User: A leucine sits among polar and charged neighbors on a strand of my target, a lipoyl domain-containing protein from Halobacteria.

The target sequence is: MSDAERVPVDSGALWPGDTDDDVGLVLNWFVAEGSHVEAGARIAEFQVEKVGVGVPAPATGVLVEIVRGEDAEFERGAVLGYVEATG

My starting minibinder is: MANLEGMSKEELEKEAEKLVDRFNRRMIKIVQQMEELKQKYQKKFEKGDDPEEVMEEYIDALEQLVARMAFLFESFLEEMDLIEKAIKKKQ

Predicted complex (target, then binder):
């Protein structure tokens, strides 16, 4: 049985609307892999050009993977990590 | 900040220390990046690149670092406020 409820931490929906730049930079992760997170709590933040973006946890559960770590550059729509929903 | 309400006062104080340390680390890195940026664009001027284009690129890059500092400071204040409110509820 797979881990069917892995919810992606998606950058696309969070992208600033007033920029034509398609590259983001991860600034911080506030939680480590394996940590419990609550939906809506800020778990990371990134920057696009001159705009900072707070990243809310997409679900309550465990942050099971960080795909883009601090200081990583990534393209619009990249998945930054995964939360395995547990409640 | 996943579970502030479930943390003891001592755990919340440790979380505040982590926030301060993270914020300081990012600020130090930005200062280093500003120095590297200055050196990069000084070399471009010395190589004879178009001075108007070099200056425009330098200003834009510097503005991105300044915006980063402002955002990180605002974010730091918001997160610290959440921790301080949680500590107050323990008293």
């Amino acid at each position: 049985m797979s881990d069917a409820e892995r919810v992606p931490v998606d950058s696309g929906a969070l992208w600033p609307g007033d920029t034509d730049d398609d590259v983001g930079l991860v600034l911080n992760w506030f939680v480590a892999e394996g940590s419990h997170v609550e939906a809506g709590a800020r778990i990371a933040e990134f920057q696009v050009e001159k705009v900072g973006v707070g990243v809310p946890a997409p679900a309550t559960g465990v942050l099971v993977e960080i795909v883009r770590g601090e200081d990583a550059e990534f393209e619009r729509g990249a998945v930054l990590g995964y939360v395995e929903a547990t409640g | 900040m996943a579970n502030l309400e479930g943390m003891s006062k001592e755990e919340l104080e440790k979380e505040a220390e982590k926030l301060v340390d993270r914020f300081n680390r990012r600020m130090i890195k930005i200062v280093q990046q500003m120095e590297e940026l200055k050196q990069k664009y000084q070399k471009k001027f010395e190589k004879g690149d178009d001075p108007e284009e070099v200056m425009e690129e330098y200003i834009d890059a510097l503005e991105q670092l300044v915006a980063r500092m402002a955002f990180l400071f605002e974010s730091f204040l918001e997160e610290m406020d959440l921790i301080e409110k949680a500590i107050k509820k323990k008293q």

How do they meet?

Model: All structures and outcomes here are computed, with no laboratory measurement behind them. That leucine is the target's Leu27, and the binder's Arg26, Arg68, Phe71 and Leu72 gather around it. The binder's first helix also reaches the target's Asn28, Phe30, Glu70 and Asp71, while its second reaches Arg42, Glu45, Gln47 and Lys50. Each variant mutates the incumbent, the best binder so far, and is compared with it.

User: What does R26E/E78L do?

Model: It ranks far worse, with no reliable binding pose. The binder's Arg26 hydrogen-bonds to the target's Leu27 backbone and pairs with Asp71, while its Glu78 pairs with the target's Arg42. Neither replacement can keep its salt bridge, and glutamate probably repels Asp71.

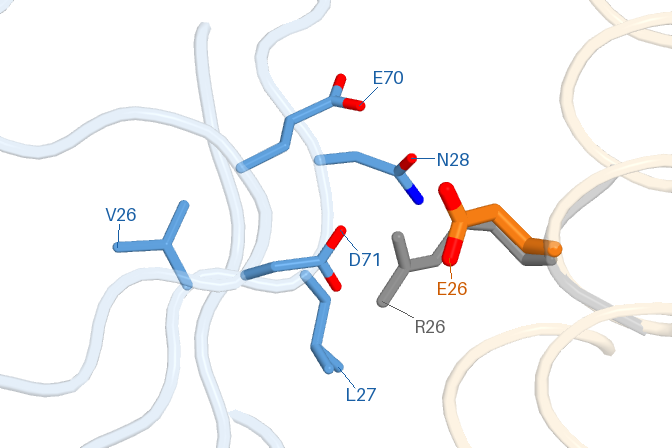
R26E is overlaid on the earlier pose near Leu27, Asn28 and Asp71, with the old side chain gray, the new one orange and target residues blue. The close-ups each come from a single predicted structure, whose polar contacts are dashed; the discussion ignores those that don't recur across predictions.

User: And R22Q/R68F?

Model: Predicted affinity decreases, and the pose moves. Gln22 only grazes the target, where Arg22 rests against its Asn28 and Phe30. Phe68 lies along the target's Gln47 and Lys50 through Gly52, but gives up arginine's Leu27 contact and hydrogen bond to Gln47.

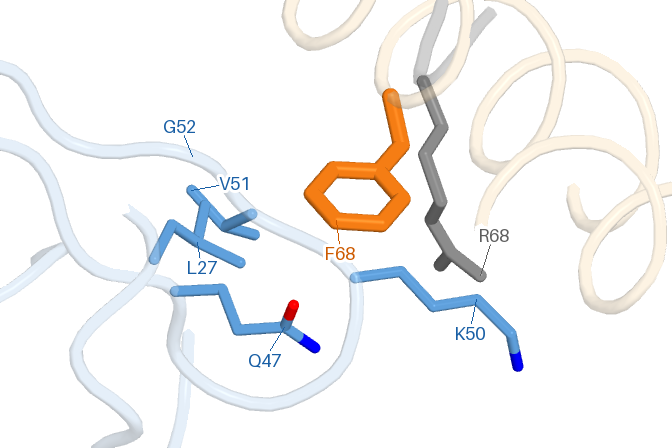
R68F is shown in the new pose, old binder overlaid, near Leu27, Gln47 and Lys50.

User: How about D60N/L72A?

Model: The calculation strongly disfavors it and cannot place the binder confidently. Asparagine removes the binder's Asp60 charge, which clashes with the target's Glu49 but attracts Lys50. Alanine shortens a side chain that touches the target's Leu27. Either could be responsible.

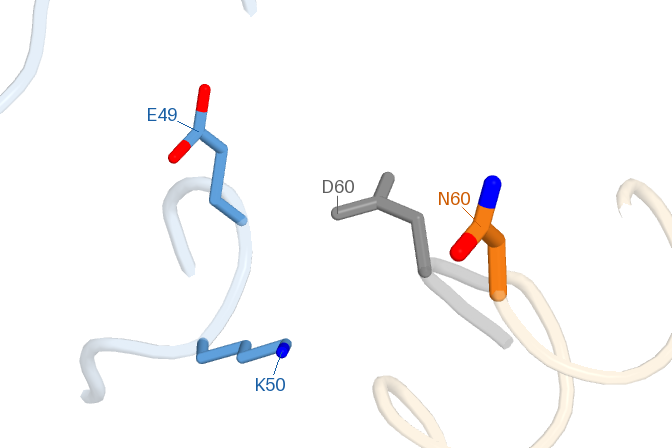
D60N appears beside the target's Glu49 and Lys50.

User: What happens with F71T/S75N?

Model: A large predicted loss, without a dependable pose. The binder's Phe71 covers the target's Leu27, Glu45, Gly52 and Val53, probably more than threonine can reach. Asparagine may also disturb Ser75's hydrogen bonds to the target's Arg42 and Glu45.

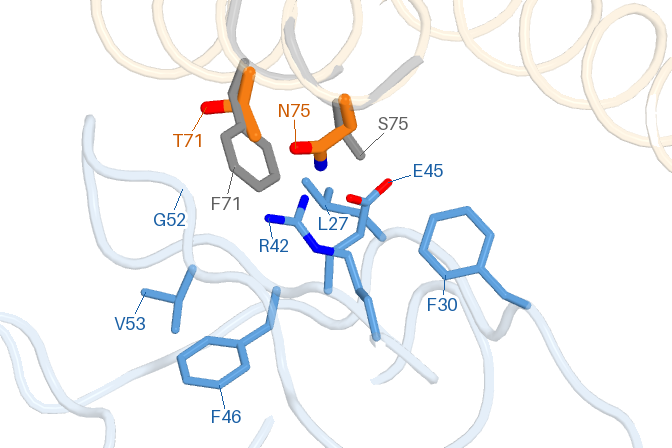
F71T/S75N is laid onto the earlier pose near Leu27, Arg42, Glu45 and Gly52.

User: What about A2V/R26Y?

Model: It ranks about the same, so the incumbent stays. Binder position 2 merely brushes the target either way. Tyr26 loses arginine's backbone hydrogen bond and salt bridge but still lies against the target's Leu27 and Asn28, so its ring may compensate.

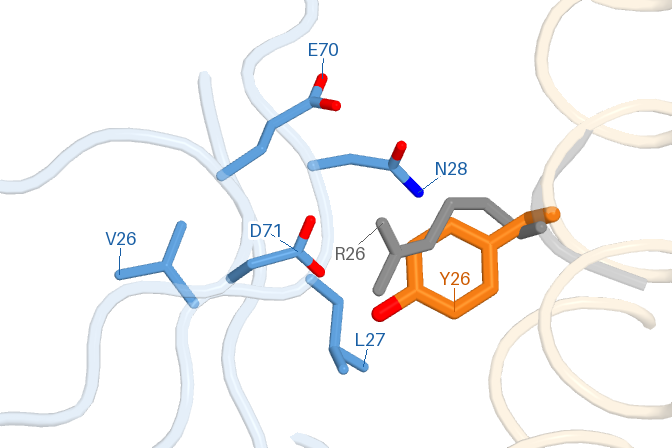
R26Y is drawn with the target's Leu27, Asn28 and Asp71.

User: And R22Y/F71V?

Model: This comes out far behind in the prediction, with no trustworthy pose. The binder loses Arg22's charge beside the target's Asn28 and Phe30, and Phe71's broad cover over Leu27. Valine, like threonine, is short and branches near the backbone, which may suit position 71 poorly, though neither is tested alone.

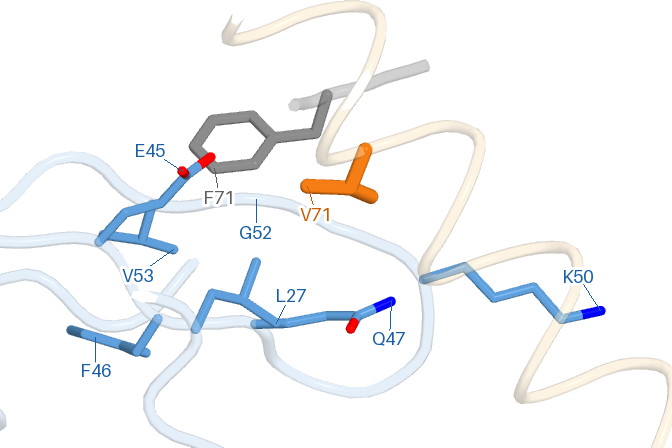
F71V is shown near the target's Leu27, Glu45, Gly52 and Val53.

User: What does A2G/L72I give?

Model: Predicted affinity drops sharply, and the pose becomes uncertain. The binder's Ala2 hardly meets the target, so suspicion falls on position 72, where isoleucine's different branching could spoil the fit against the target's Leu27.

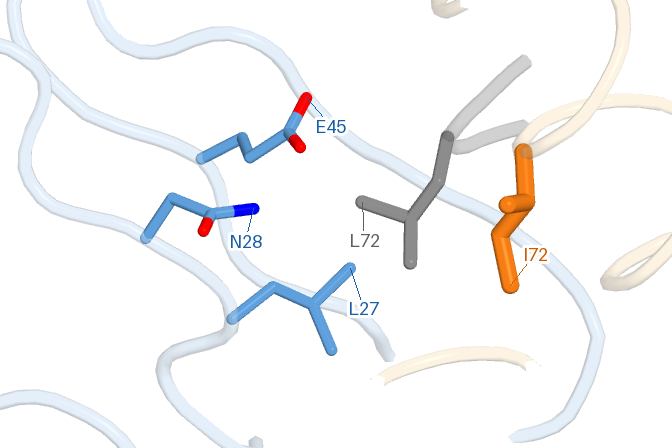
L72I appears with the target's Leu27, Asn28 and Glu45.

User: And R25E/L72I?

Model: It ranks worse, though it retains a pose. The binder's Arg25 salt bridge to the target's Glu70 disappears, and Ile72 loses touch with Leu27. The binder's Arg22 picks up Glu70, apparently without making up the difference.

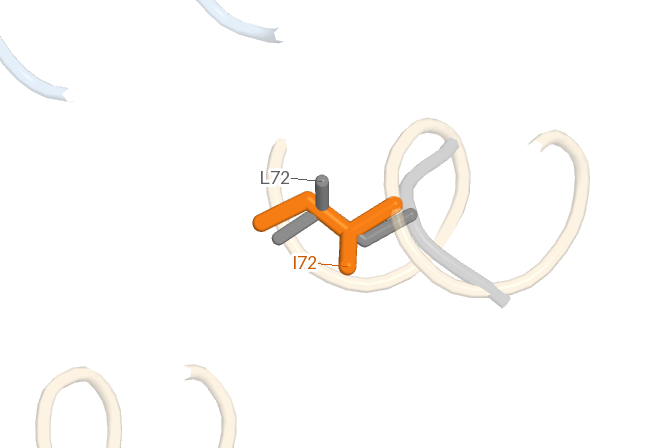
L72I is shown with the old binder laid onto the new pose and no target residue close enough to draw.

User: How does A2G/L72A fare?

Model: It is strongly disfavored by the calculation, and no convincing pose emerges. Alanine probably cannot replace the binder's Leu72 against the target's Leu27, although the added flexibility of Gly2 is not ruled out.

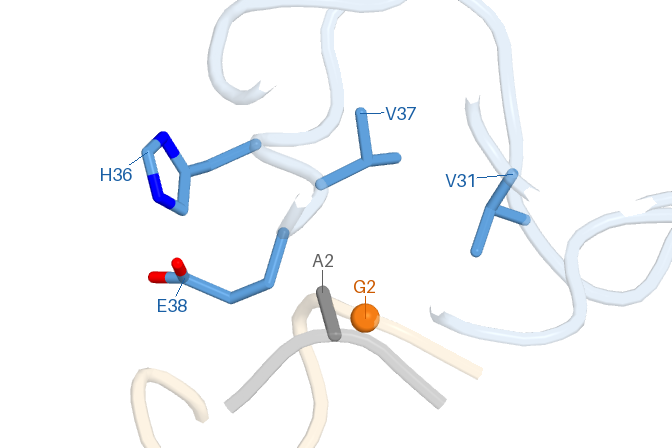
A2G is drawn near the target's Val31, His36, Val37 and Glu38.

User: What about N24I/F71L?

Model: Predicted affinity increases, and this becomes the incumbent. Leu71 keeps the target's Leu27 and Gly52, trading Glu45 and Val53 for Gln47. The first helix resettles: Arg22 and Arg26 hydrogen-bond to the target's Asn28, and Arg22 pairs with Glu70, while the binder's Met1 and Leu19 lose their contacts. Leucine may let the helices seat better, but Ile24, despite making no lasting target contact, could contribute through the fold.

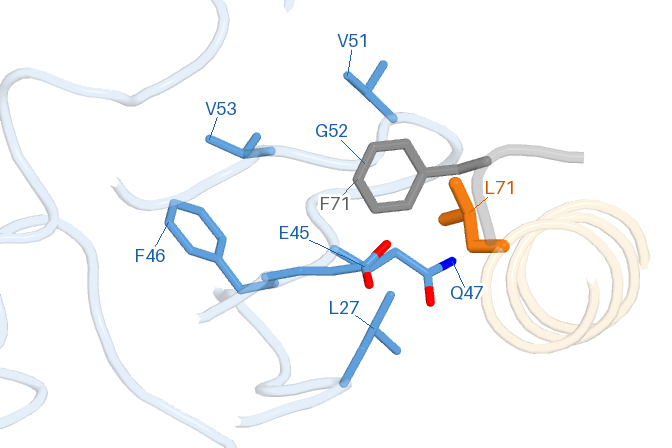
F71L appears among the target's Leu27, Glu45, Gln47 and Gly52.

User: Building on that, what does N3D/L82A do?

Model: The prediction is essentially unchanged, and neither mutation is kept. Neither binder position holds a steady contact with the target, before or after.

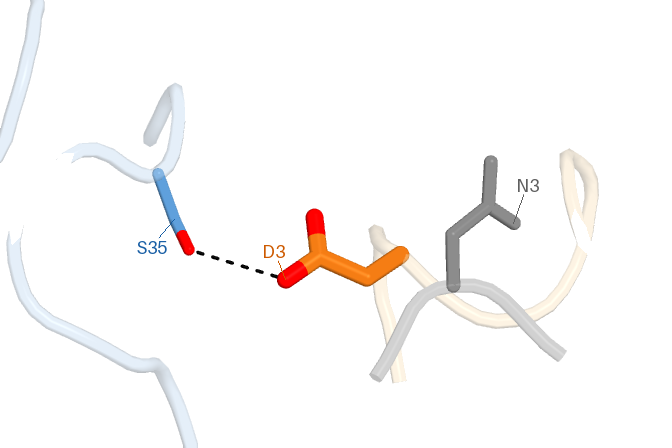
N3D is shown near the target's Ser35.

User: And R22Q/R26Q?

Model: It ranks far worse and has no reliable pose. Both binder arginines hydrogen-bond to the target's Asn28 and pair with Glu70, and Arg26 also reaches Asp71. Glutamine can donate hydrogen bonds but is shorter and neutral, which suggests that reach or charge matters at this acidic patch.

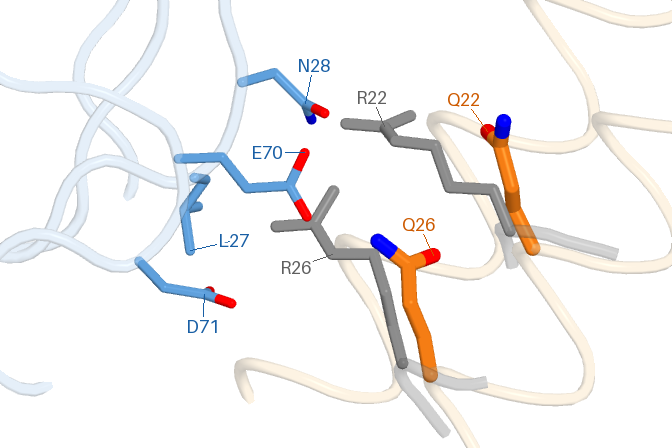
R22Q/R26Q is overlaid on the earlier pose near Leu27, Asn28, Glu70 and Asp71.

User: How about A67L/L72I?

Model: Another large predicted loss, with the binder's placement unresolved. Its Ala67 sits against the target's Lys50, where leucine may be too bulky, and isoleucine again alters the contact with Leu27. Their effects cannot be separated.

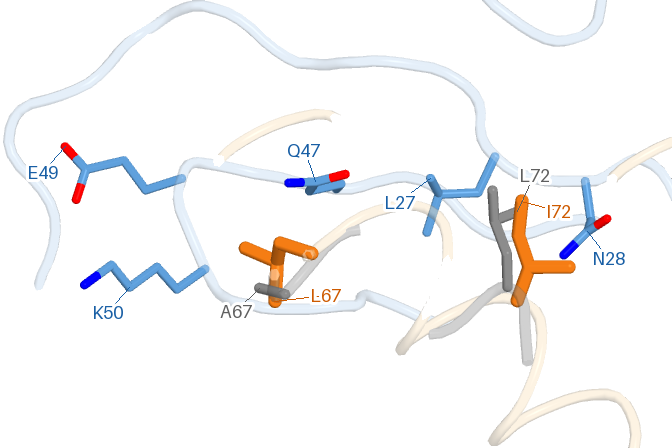
A67L/L72I is drawn with the target's Leu27, Gln47 and Lys50.

User: What happens with A67E/R68Q?

Model: The calculation strongly disfavors it, finding no credible pose. The binder's Glu67 could in principle pair with the target's Lys50, but may lack room. Gln68 probably cannot match arginine, whose long chain lies over the target's Leu25 and Leu27 while it hydrogen-bonds to Gln47.

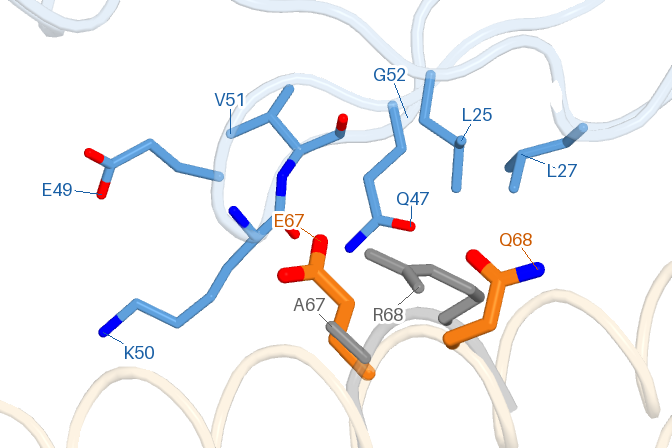
A67E/R68Q is laid onto the earlier pose near Leu25, Leu27, Gln47 and Lys50.

User: And S75G/E79K?

Model: It comes out far ahead in the prediction and becomes the incumbent. Where the binder's Glu79 only skims the target's Phe30, Lys79 lies against it, hydrogen-bonds to Asn28 and forms a salt bridge with Glu70. Gly75 gives up serine's hydrogen bond to the target's Glu45 but may allow a closer approach. The binder's Glu78 gains Phe30, and its Arg22 takes up the target's Asp71 as Lys29 lets go.

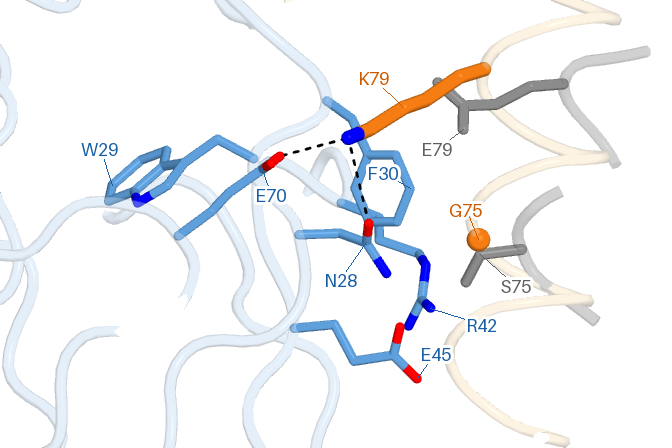
S75G/E79K is shown with the target's Asn28, Phe30, Glu45 and Glu70.

User: What does A2G/L72I do on this background?

Model: It ranks level with the incumbent and is not kept. Ile72 still touches the target's Leu27 and Gly2 remains peripheral, though the binder's Arg26 loses its hydrogen bond to Asn28. The same pair is a large predicted loss on the starting design, so the remodeled interface seems more forgiving.

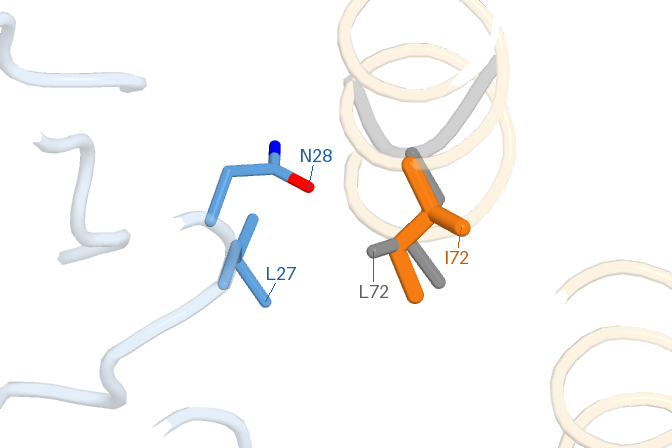
L72I appears beside the target's Leu27 and Asn28.

User: What about R26E/D60R?

Model: Predicted affinity falls steeply. The binder's Glu26 loses arginine's hydrogen bonds and salt bridges and faces the like charge of the target's Asp71, even as Arg22 takes over the bonds to Leu27 and Asn28. Binder position 60 is marginal with either residue, so position 26 is the likelier cause.

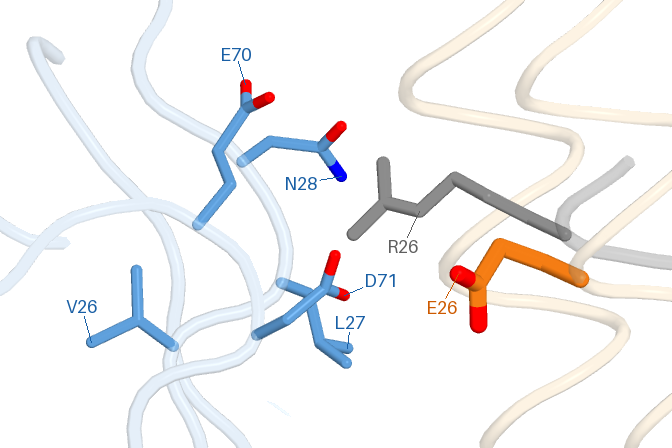
R26E is drawn near the target's Leu27, Asn28, Glu70 and Asp71.

User: And N3T/K79E?

Model: It ranks far worse. The binder's Glu79 keeps the target's Phe30 but loses Asn28 and Glu70, and the Arg22 bridge to Asp71 and Glu78 contact with Phe30 also go. Thr3 forfeits only glancing contacts. With Gly75 still present, this points to Lys79 as a major source of the earlier predicted gain.

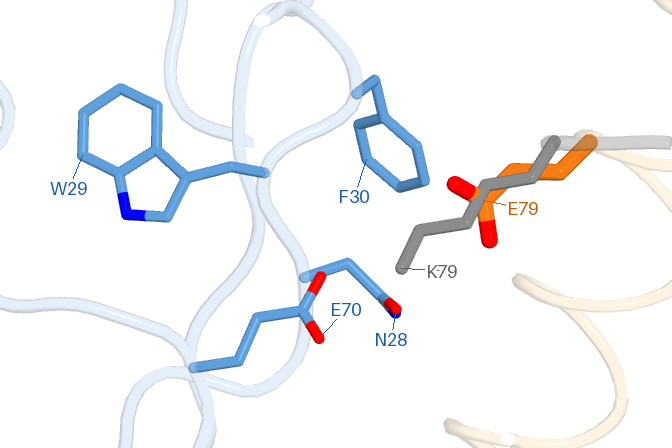
K79E is shown with the target's Asn28, Phe30 and Glu70.

User: How does A2G/N3D fare?

Model: There is no appreciable predicted change, and the incumbent stays. Both binder positions just brush the target around Ala32, before and after.

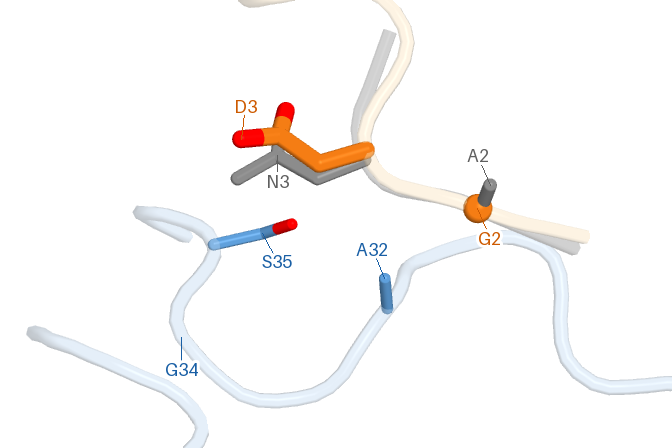
A2G/N3D appears near the target's Ala32, Gly34 and Ser35.

User: Which design is best overall, and what does this target want?

Model: The best carries N24I/F71L/S75G/E79K and ranks far better than the start, with a confidently predicted interface.

Its sequence is: MANLEGMSKEELEKEAEKLVDRFIRRMIKIVQQMEELKQKYQKKFEKGDDPEEVMEEYIDALEQLVARMALLFEGFLEKMDLIEKAIKKKQ

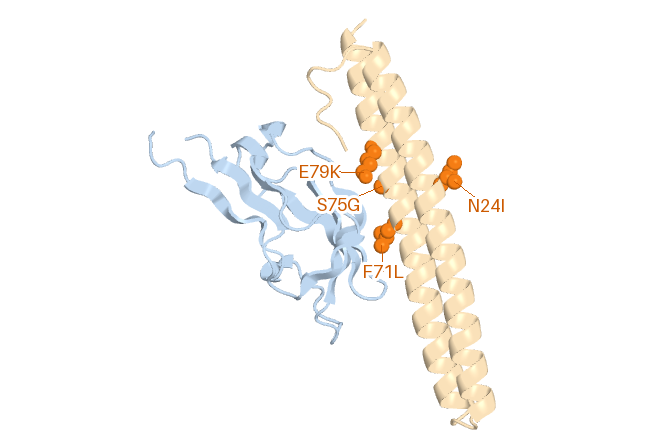
The final complex shows the target in pale blue, the binder in pale orange and the side chains changed from the start as orange spheres.

The predictions favor long, positive side chains at binder positions 22, 26 and 79, facing the target's Asn28, Glu70 and Asp71, although tyrosine at 26 is tolerated on the starting design. They favor covering the target's Leu27 with the binder's Leu71, Leu72 and Arg68, the last also hydrogen-bonding to Gln47. At the edges, the best design keeps Glu63 and a small Ala67 against the target's Lys50, Gln64 by Gln47, and Glu78 paired with Arg42.

The predictions argue against glutamate at binder positions 26 and 79, short side chains at 71 and 72, and replacing Arg68, while isoleucine at 72 depends on the background. Because the mutations come in pairs, each single-position preference remains an inference.